# Designing a minibinder against endolysin

The target is an endolysin: METSNNGINLIKSFESLSLKAYPDPKTGGKPYTIGWGTTVYPSGMPVKATDVCTAVQAESYLKHDLARFEDDVMKAVRVPLSQYQFDALVSFFYNLGYSKVKDSTMLKMLNAGNYSGAADQLLRWVSPGSAVEKGLRRRREAERKLFLSC

The starting binder is: QRRLRRLAREQVRFIKKSAEEKGLSLKGAYRYWYNIFGNRDDFNAEENKELHRLFYKEMKKAFGDEDDFDDQ

All structures and binding effects here are inferred by computation; none is measured.

## Design 1: L24W/N35P/F63Y

Problem: How does the binder fare with loop L24 enlarged, proline in helix 2 and a hydroxyl on helix 3's F63?

Solution: The predicted loss is large, with no reliable placement on the target. Originally, L24 touches target E15, N35 hydrogen-bonds to target S18, and F63 meets target V132. Proline may disrupt the helix, but its effect is not isolated.

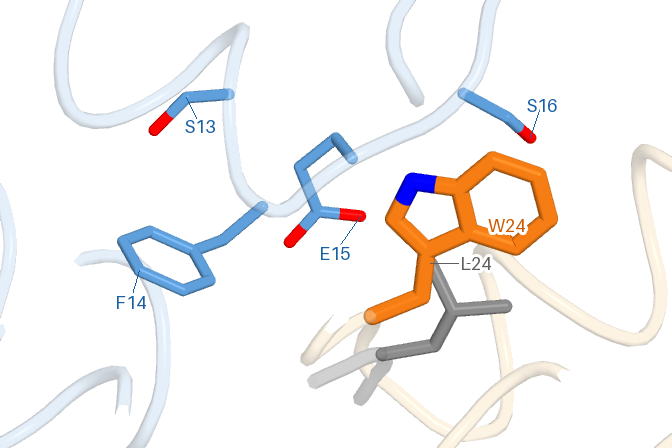
L24W near target E15 and S16, with the old side chain gray, the new one orange and target residues blue. Throughout, dashed lines are the polar contacts of just the one model drawn; the text follows the consensus of the predictions, so the two can differ.

## Design 2: K22E/A62S/Q72E

Problem: What follows from acids in helix 1 and at the tail's tip, plus serine in helix 3?

Solution: A large predicted loss leaves the binding position uncertain. Beforehand, K22 grazes target R138, A62 shares a backbone hydrogen bond with target A131, and Q72 has no steady partner. These contacts do not explain the result.

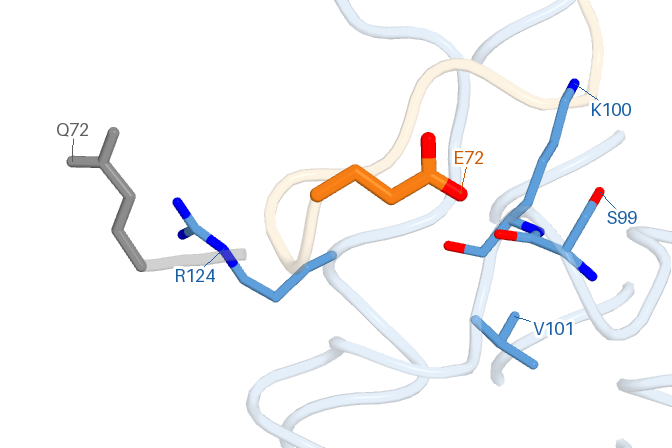
Q72E near target K100 and R124, with the variant laid onto the earlier pose.

## Design 3: R31F/Y56W/D71S

Problem: Do phenylalanine in helix 2, tryptophan in helix 3 and serine in the tail help?

Solution: They bring a large predicted loss and no dependable complex. R31 normally forms a salt bridge with target E15 and hydrogen bonds with target S16, Y22 and W36, which phenylalanine's ring cannot reproduce. Y56's contact with target P25 and D71's bonds to target T105 are also at stake.

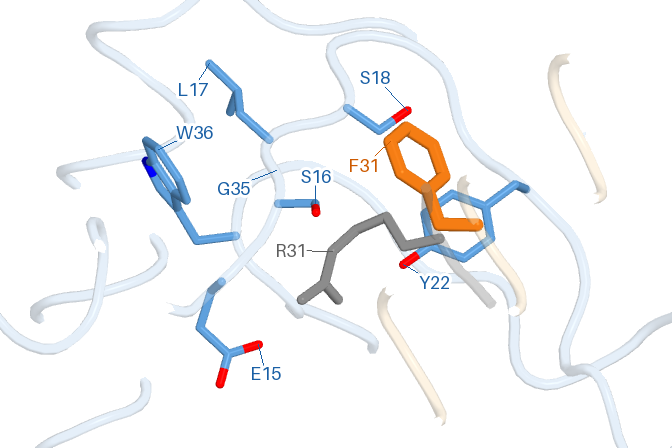
R31F amid target E15, S16, Y22 and W36.

## Design 4: R31L/Y34L/D70Y

Problem: What about two leucines in helix 2 and a tyrosine in the tail?

Solution: Again the predicted loss is large and the pose unresolved. Leucine lacks R31's charge and the broad ring that Y34 lays against target Y22 and P23. D70 only brushed target R124.

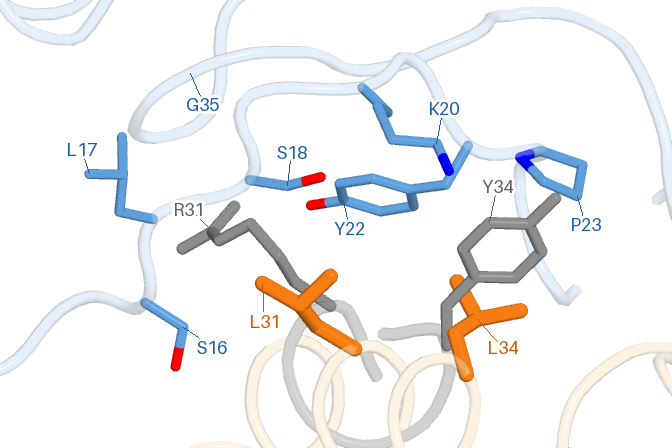
R31L/Y34L beside target S16, Y22 and P23.

## Design 5: E21Q/R31E/F69Y

Problem: How do neutralizing helix 1's E21, reversing R31's charge and hydroxylating the tail's F69 combine?

Solution: The outcome is a large predicted loss, without a trustworthy pose. E31 could repel target E15. The other changes look milder: E21 bonds to target R138 through its backbone, and tyrosine retains the ring F69 sets against target W125.

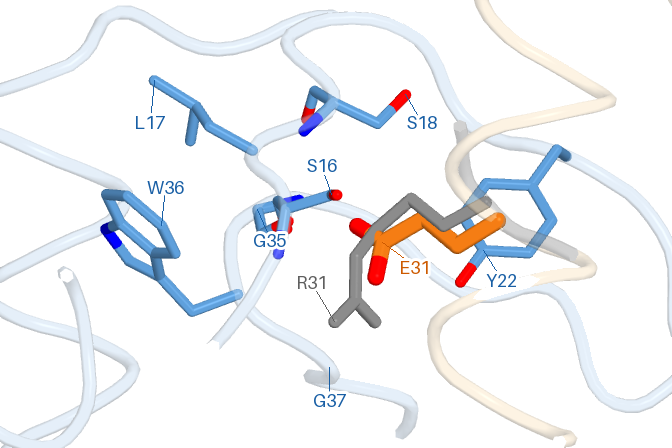
R31E near target S16, Y22 and W36.

## Design 6: E20W/E21Y/L24I

Problem: Do aromatics in helix 1 and a β-branched loop residue suit the target?

Solution: Binding suffers a large predicted loss, and placement is unclear. The original E20 lies against target V132 and K134 and hydrogen-bonds to target G135's backbone, so tryptophan may be too bulky. The changes beside target R138 and E15 could also contribute.

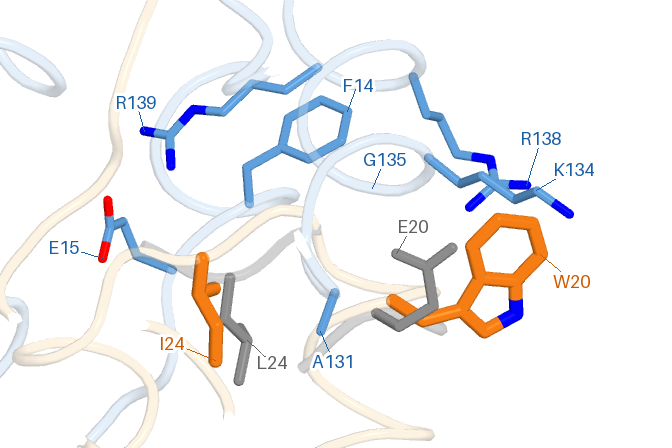
E20W/L24I near target E15, K134 and G135.

## Design 7: H52W/D68W/D71H

Problem: What happens with larger rings in helix 3 and the tail?

Solution: There is a predicted loss, and the binder shifts. Position 52 moves from target P23 to P25 and G28, while W68 skims target P25. H71 meets target Y94, giving up D71's bonds to target T105. New contacts apparently fail to offset lost bonds, including binder E20's to target G135 and binder R31's to target S16.

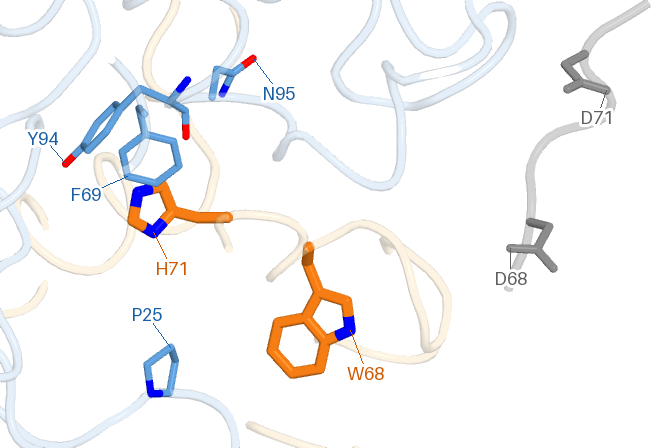
D71H/D68W near target P25 and Y94, with the old binder laid onto the new pose.

## Design 8: Y30F

Problem: Does helix 2's Y30 need its hydroxyl?

Solution: Here, removing it causes a large predicted loss, with no credible pose. Y30 rests against target Y22 and P25 and hydrogen-bonds to target P23's backbone. The starting binder may be too marginal to spare that bond.

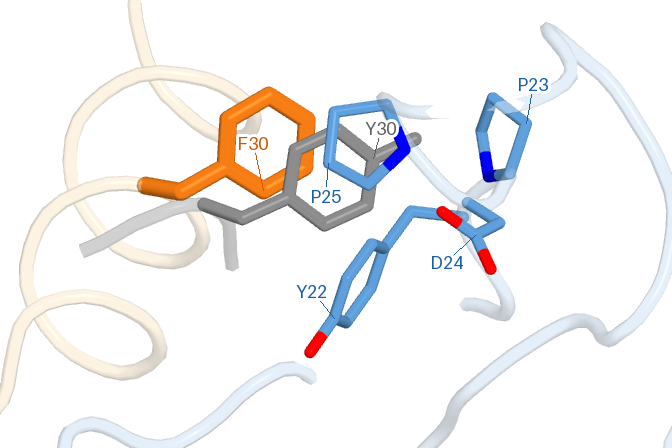
Y30F beside target Y22, P23 and P25.

## Design 9: E21L/S25Y/Q72M

Problem: Can greasier residues in helix 1, the following loop and the tail improve things?

Solution: A large predicted loss results, and the binder finds no settled position. Tyrosine may not fit where little S25 hydrogen-bonds to target E15. E21's link to target R138 uses only backbone, and Q72 had no lasting contact.

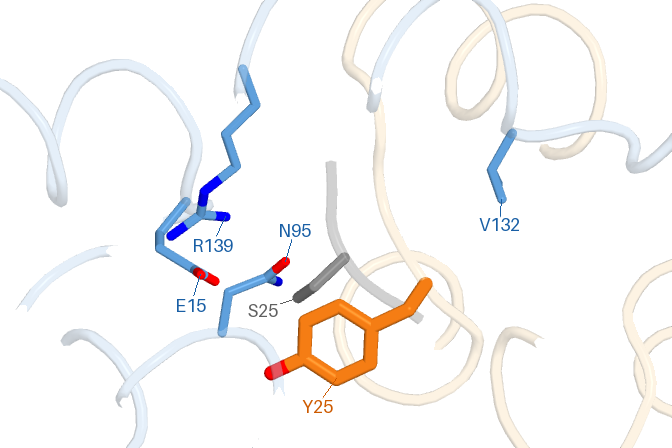
S25Y near target E15 and R139.

## Design 10: E20N

Problem: What does a shorter, neutral side chain do at position 20 in helix 1?

Solution: It yields a predicted gain and becomes the working design. N20 keeps the links to target V132, G135 and R138, touches target A131, and adds backbone-directed bonds at target K134 and G135. An amide can both donate and accept hydrogen bonds, which probably suits this exposed backbone.

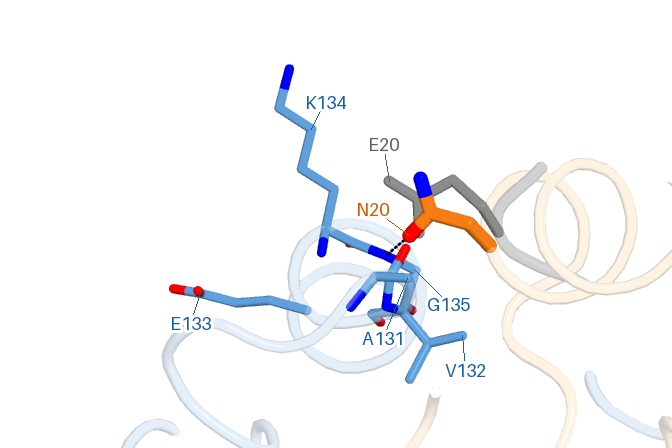
E20N beside target A131, V132, K134 and G135.

## Design 11: L24F/Y30F/Y56L

Problem: How does the working design take phenylalanines in the loop and helix 2, with leucine in helix 3?

Solution: It shows a large predicted loss and cannot be placed reliably. Y30 and Y56 both meet target P25, so altering them together may loosen that patch. The change beside target E15, L24F, could also matter.

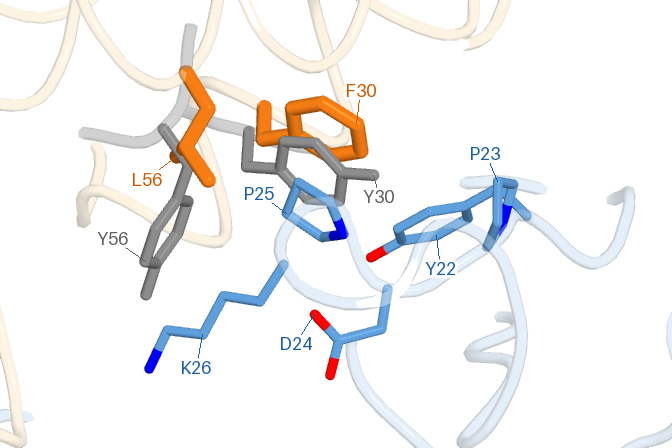
Y30F/Y56L around target Y22, P25 and K26.

## Design 12: E21D/K22W/A62F

Problem: What comes of shortening E21 and adding rings to helices 1 and 3?

Solution: The predicted loss is large. D21 and W22 make backbone bonds to target R138, and F62 covers target A131 and V132, replacing A62's backbone bond. Binder N20 loses its contacts with target A131, V132 and K134, suggesting that the new bulk displaces it.

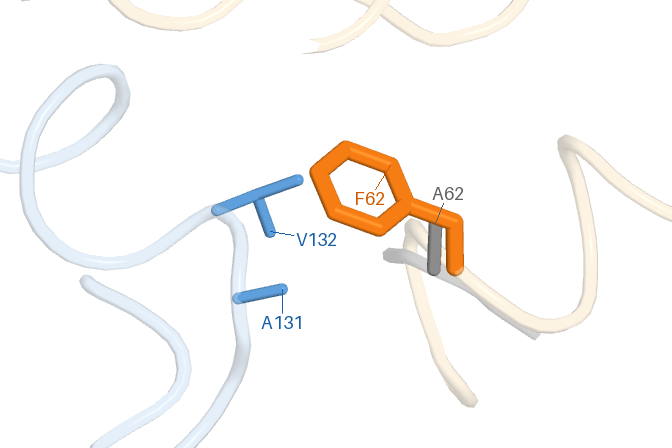
A62F against target A131 and V132.

## Design 13: E21L/R31Q/K49G

Problem: Can glutamine replace R31, alongside leucine in helix 1 and glycine in helix 3?

Solution: The combination gives a large predicted loss and an indeterminate pose. Glutamine is polar but cannot form R31's salt bridge with target E15. Glycine removes the side chain that reaches target T27 and G28, and may destabilize its helix.

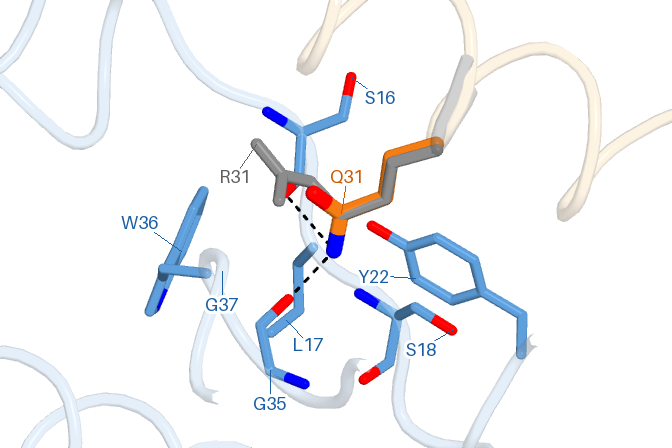
R31Q near target S16, Y22 and W36.

## Design 14: Y30F

Problem: What does removing this hydroxyl do with binder N20 present?

Solution: Predicted binding is essentially unchanged, and the change is not kept. F30 still meets target Y22 and P25, without the bond to target P23. Compared with design 8, this suggests that N20 secures the binder enough to make that bond dispensable.

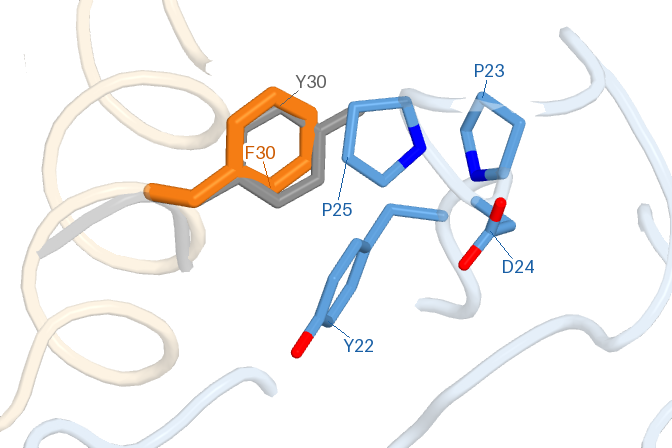
Y30F alongside target Y22 and P25.

## Design 15: R2E/K16V/H52A

Problem: How do a charge reversal and valine in helix 1 combine with alanine in helix 3?

Solution: They produce a predicted gain, and all enter the working design. V16 nestles against target A131, which K16 only grazed, plausibly a better nonpolar match. A52 gives up contact with target P23, and position 2 stays clear of the target. No single change can be credited.

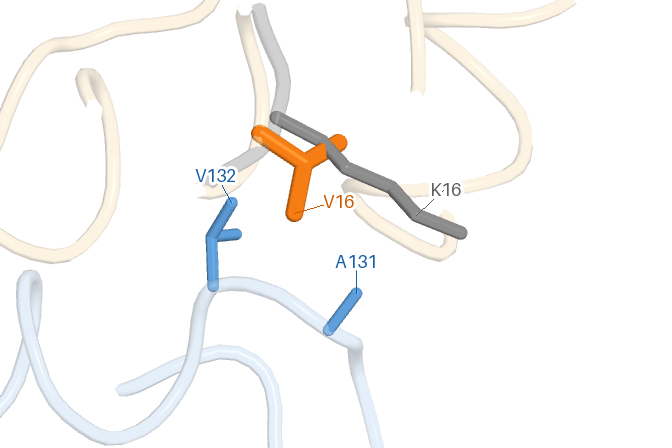
K16V next to target A131 and V132.

## Design 16: Q72E

Problem: Does an acidic side chain at the tail's tip matter?

Solution: The prediction hardly moves, so Q72 stays. Neither residue holds a steady target contact here, which points toward the other changes as causes of design 2's loss, although the background differs.

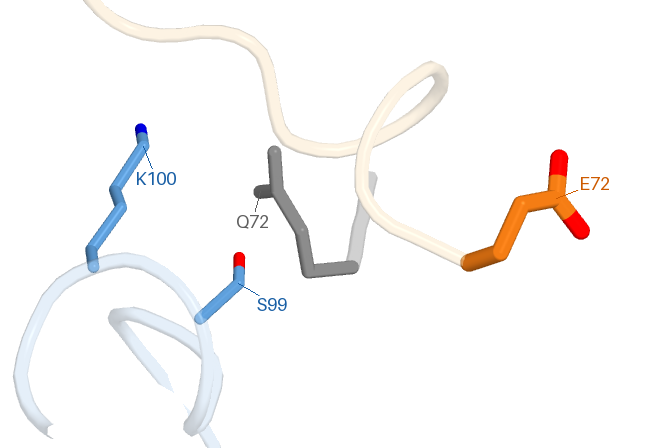
Q72E near target S99 and K100.

## Design 17: V16K/Y30F/Y32F

Problem: What if lysine returns to helix 1 while helix 2 sheds two hydroxyls?

Solution: A predicted loss follows. K16 only skims target A131, F30 lacks the bond to target P23, and F32 still touches target S16. Since Y30F was neutral in design 14, losing valine is a plausible but unisolated cause.

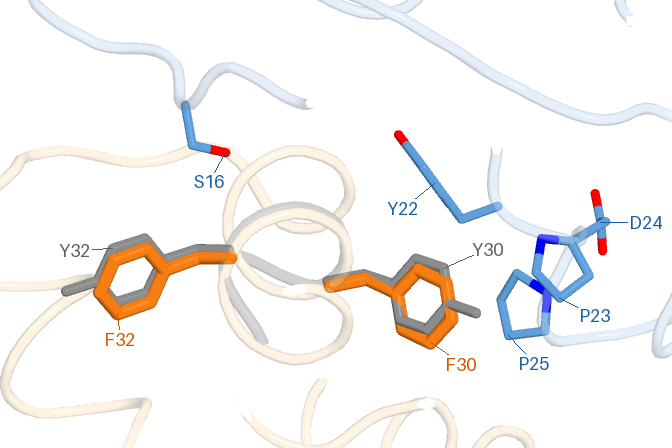
Y30F/Y32F near target S16, Y22 and P25.

## Design 18: Y30M/F63M/F69Q

Problem: Can flexible chains replace rings in helix 2, helix 3 and the tail?

Solution: The swap amounts to a predicted loss. M30 keeps target P25 but loses Y22 and P23. M63 keeps target V132 but loses the backbone bond to target S127, and Q69 drops a faint contact with target L96. Rigid rings may fit these surfaces better.

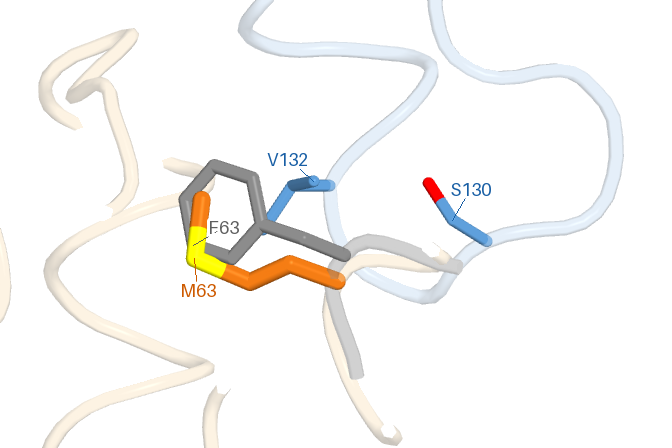
F63M beside target S130 and V132.

## Design 19: L24Y/K49R/D65Y

Problem: What do tyrosines in the loop and tail achieve with arginine in helix 3?

Solution: Together they give a predicted gain and join the working design. Y24 spans target E15 and S16, where leucine reached only E15, and R49 still meets target G28. Y65 trades a salt bridge with target K100 for light contact with target L96, S127 and L136. Elsewhere, binder V16 gains target V132, binder F69 meets target K100, and binder D70 pairs with target K26. The benefit may be spread among these adjustments.

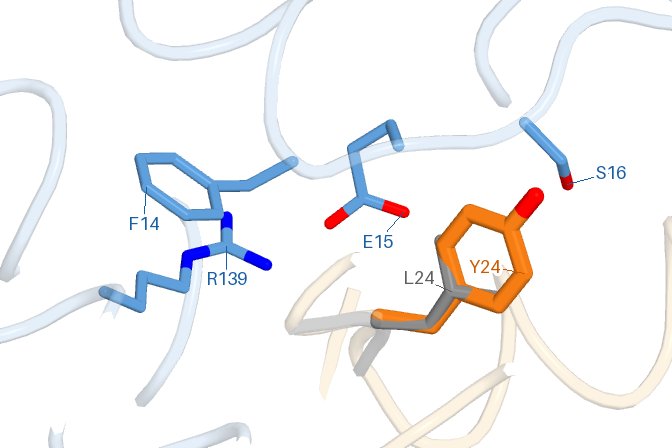
L24Y beside target E15 and S16.

## The resulting binder

Design 19 is the best overall, with a confidently modelled interface and a large predicted gain over the start. It carries R2E/K16V/E20N/L24Y/K49R/H52A/D65Y.

Its sequence is: QERLRRLAREQVRFIVKSANEKGYSLKGAYRYWYNIFGNRDDFNAEENRELARLFYKEMKKAFGYEDDFDDQ

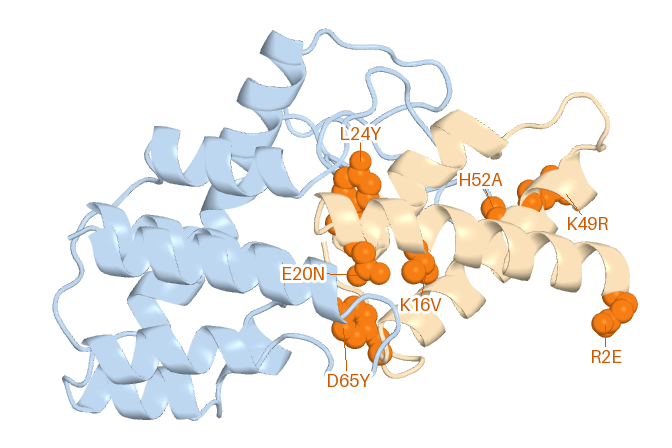
The final complex, with the target pale blue, the binder pale orange and side chains that differ from the start as orange spheres.

## What this target wants

The predictions favor arginine at binder position 31, pairing with target E15 and hydrogen-bonding to target S16, Y22 and W36. Every design replacing it fares much worse, though each carries other changes. Nearby, they favor small S25 and aromatic Y24 facing target E15, and rings at binder positions 30, 34 and 56 around target Y22, P23 and P25. Y30's hydroxyl appears optional once N20 is present.

Along target A131 to G135, the predictions favor asparagine at binder position 20, the only gain traced to a single change. Compact V16, small A62 and aromatic F63 complete that patch. The tail's contacts vary between models and offer weaker guidance.

The predictions argue against bulk at binder positions 20, 25 and 62, proline in helix 2, and removing several interface rings together, although these cautions all come from combined changes.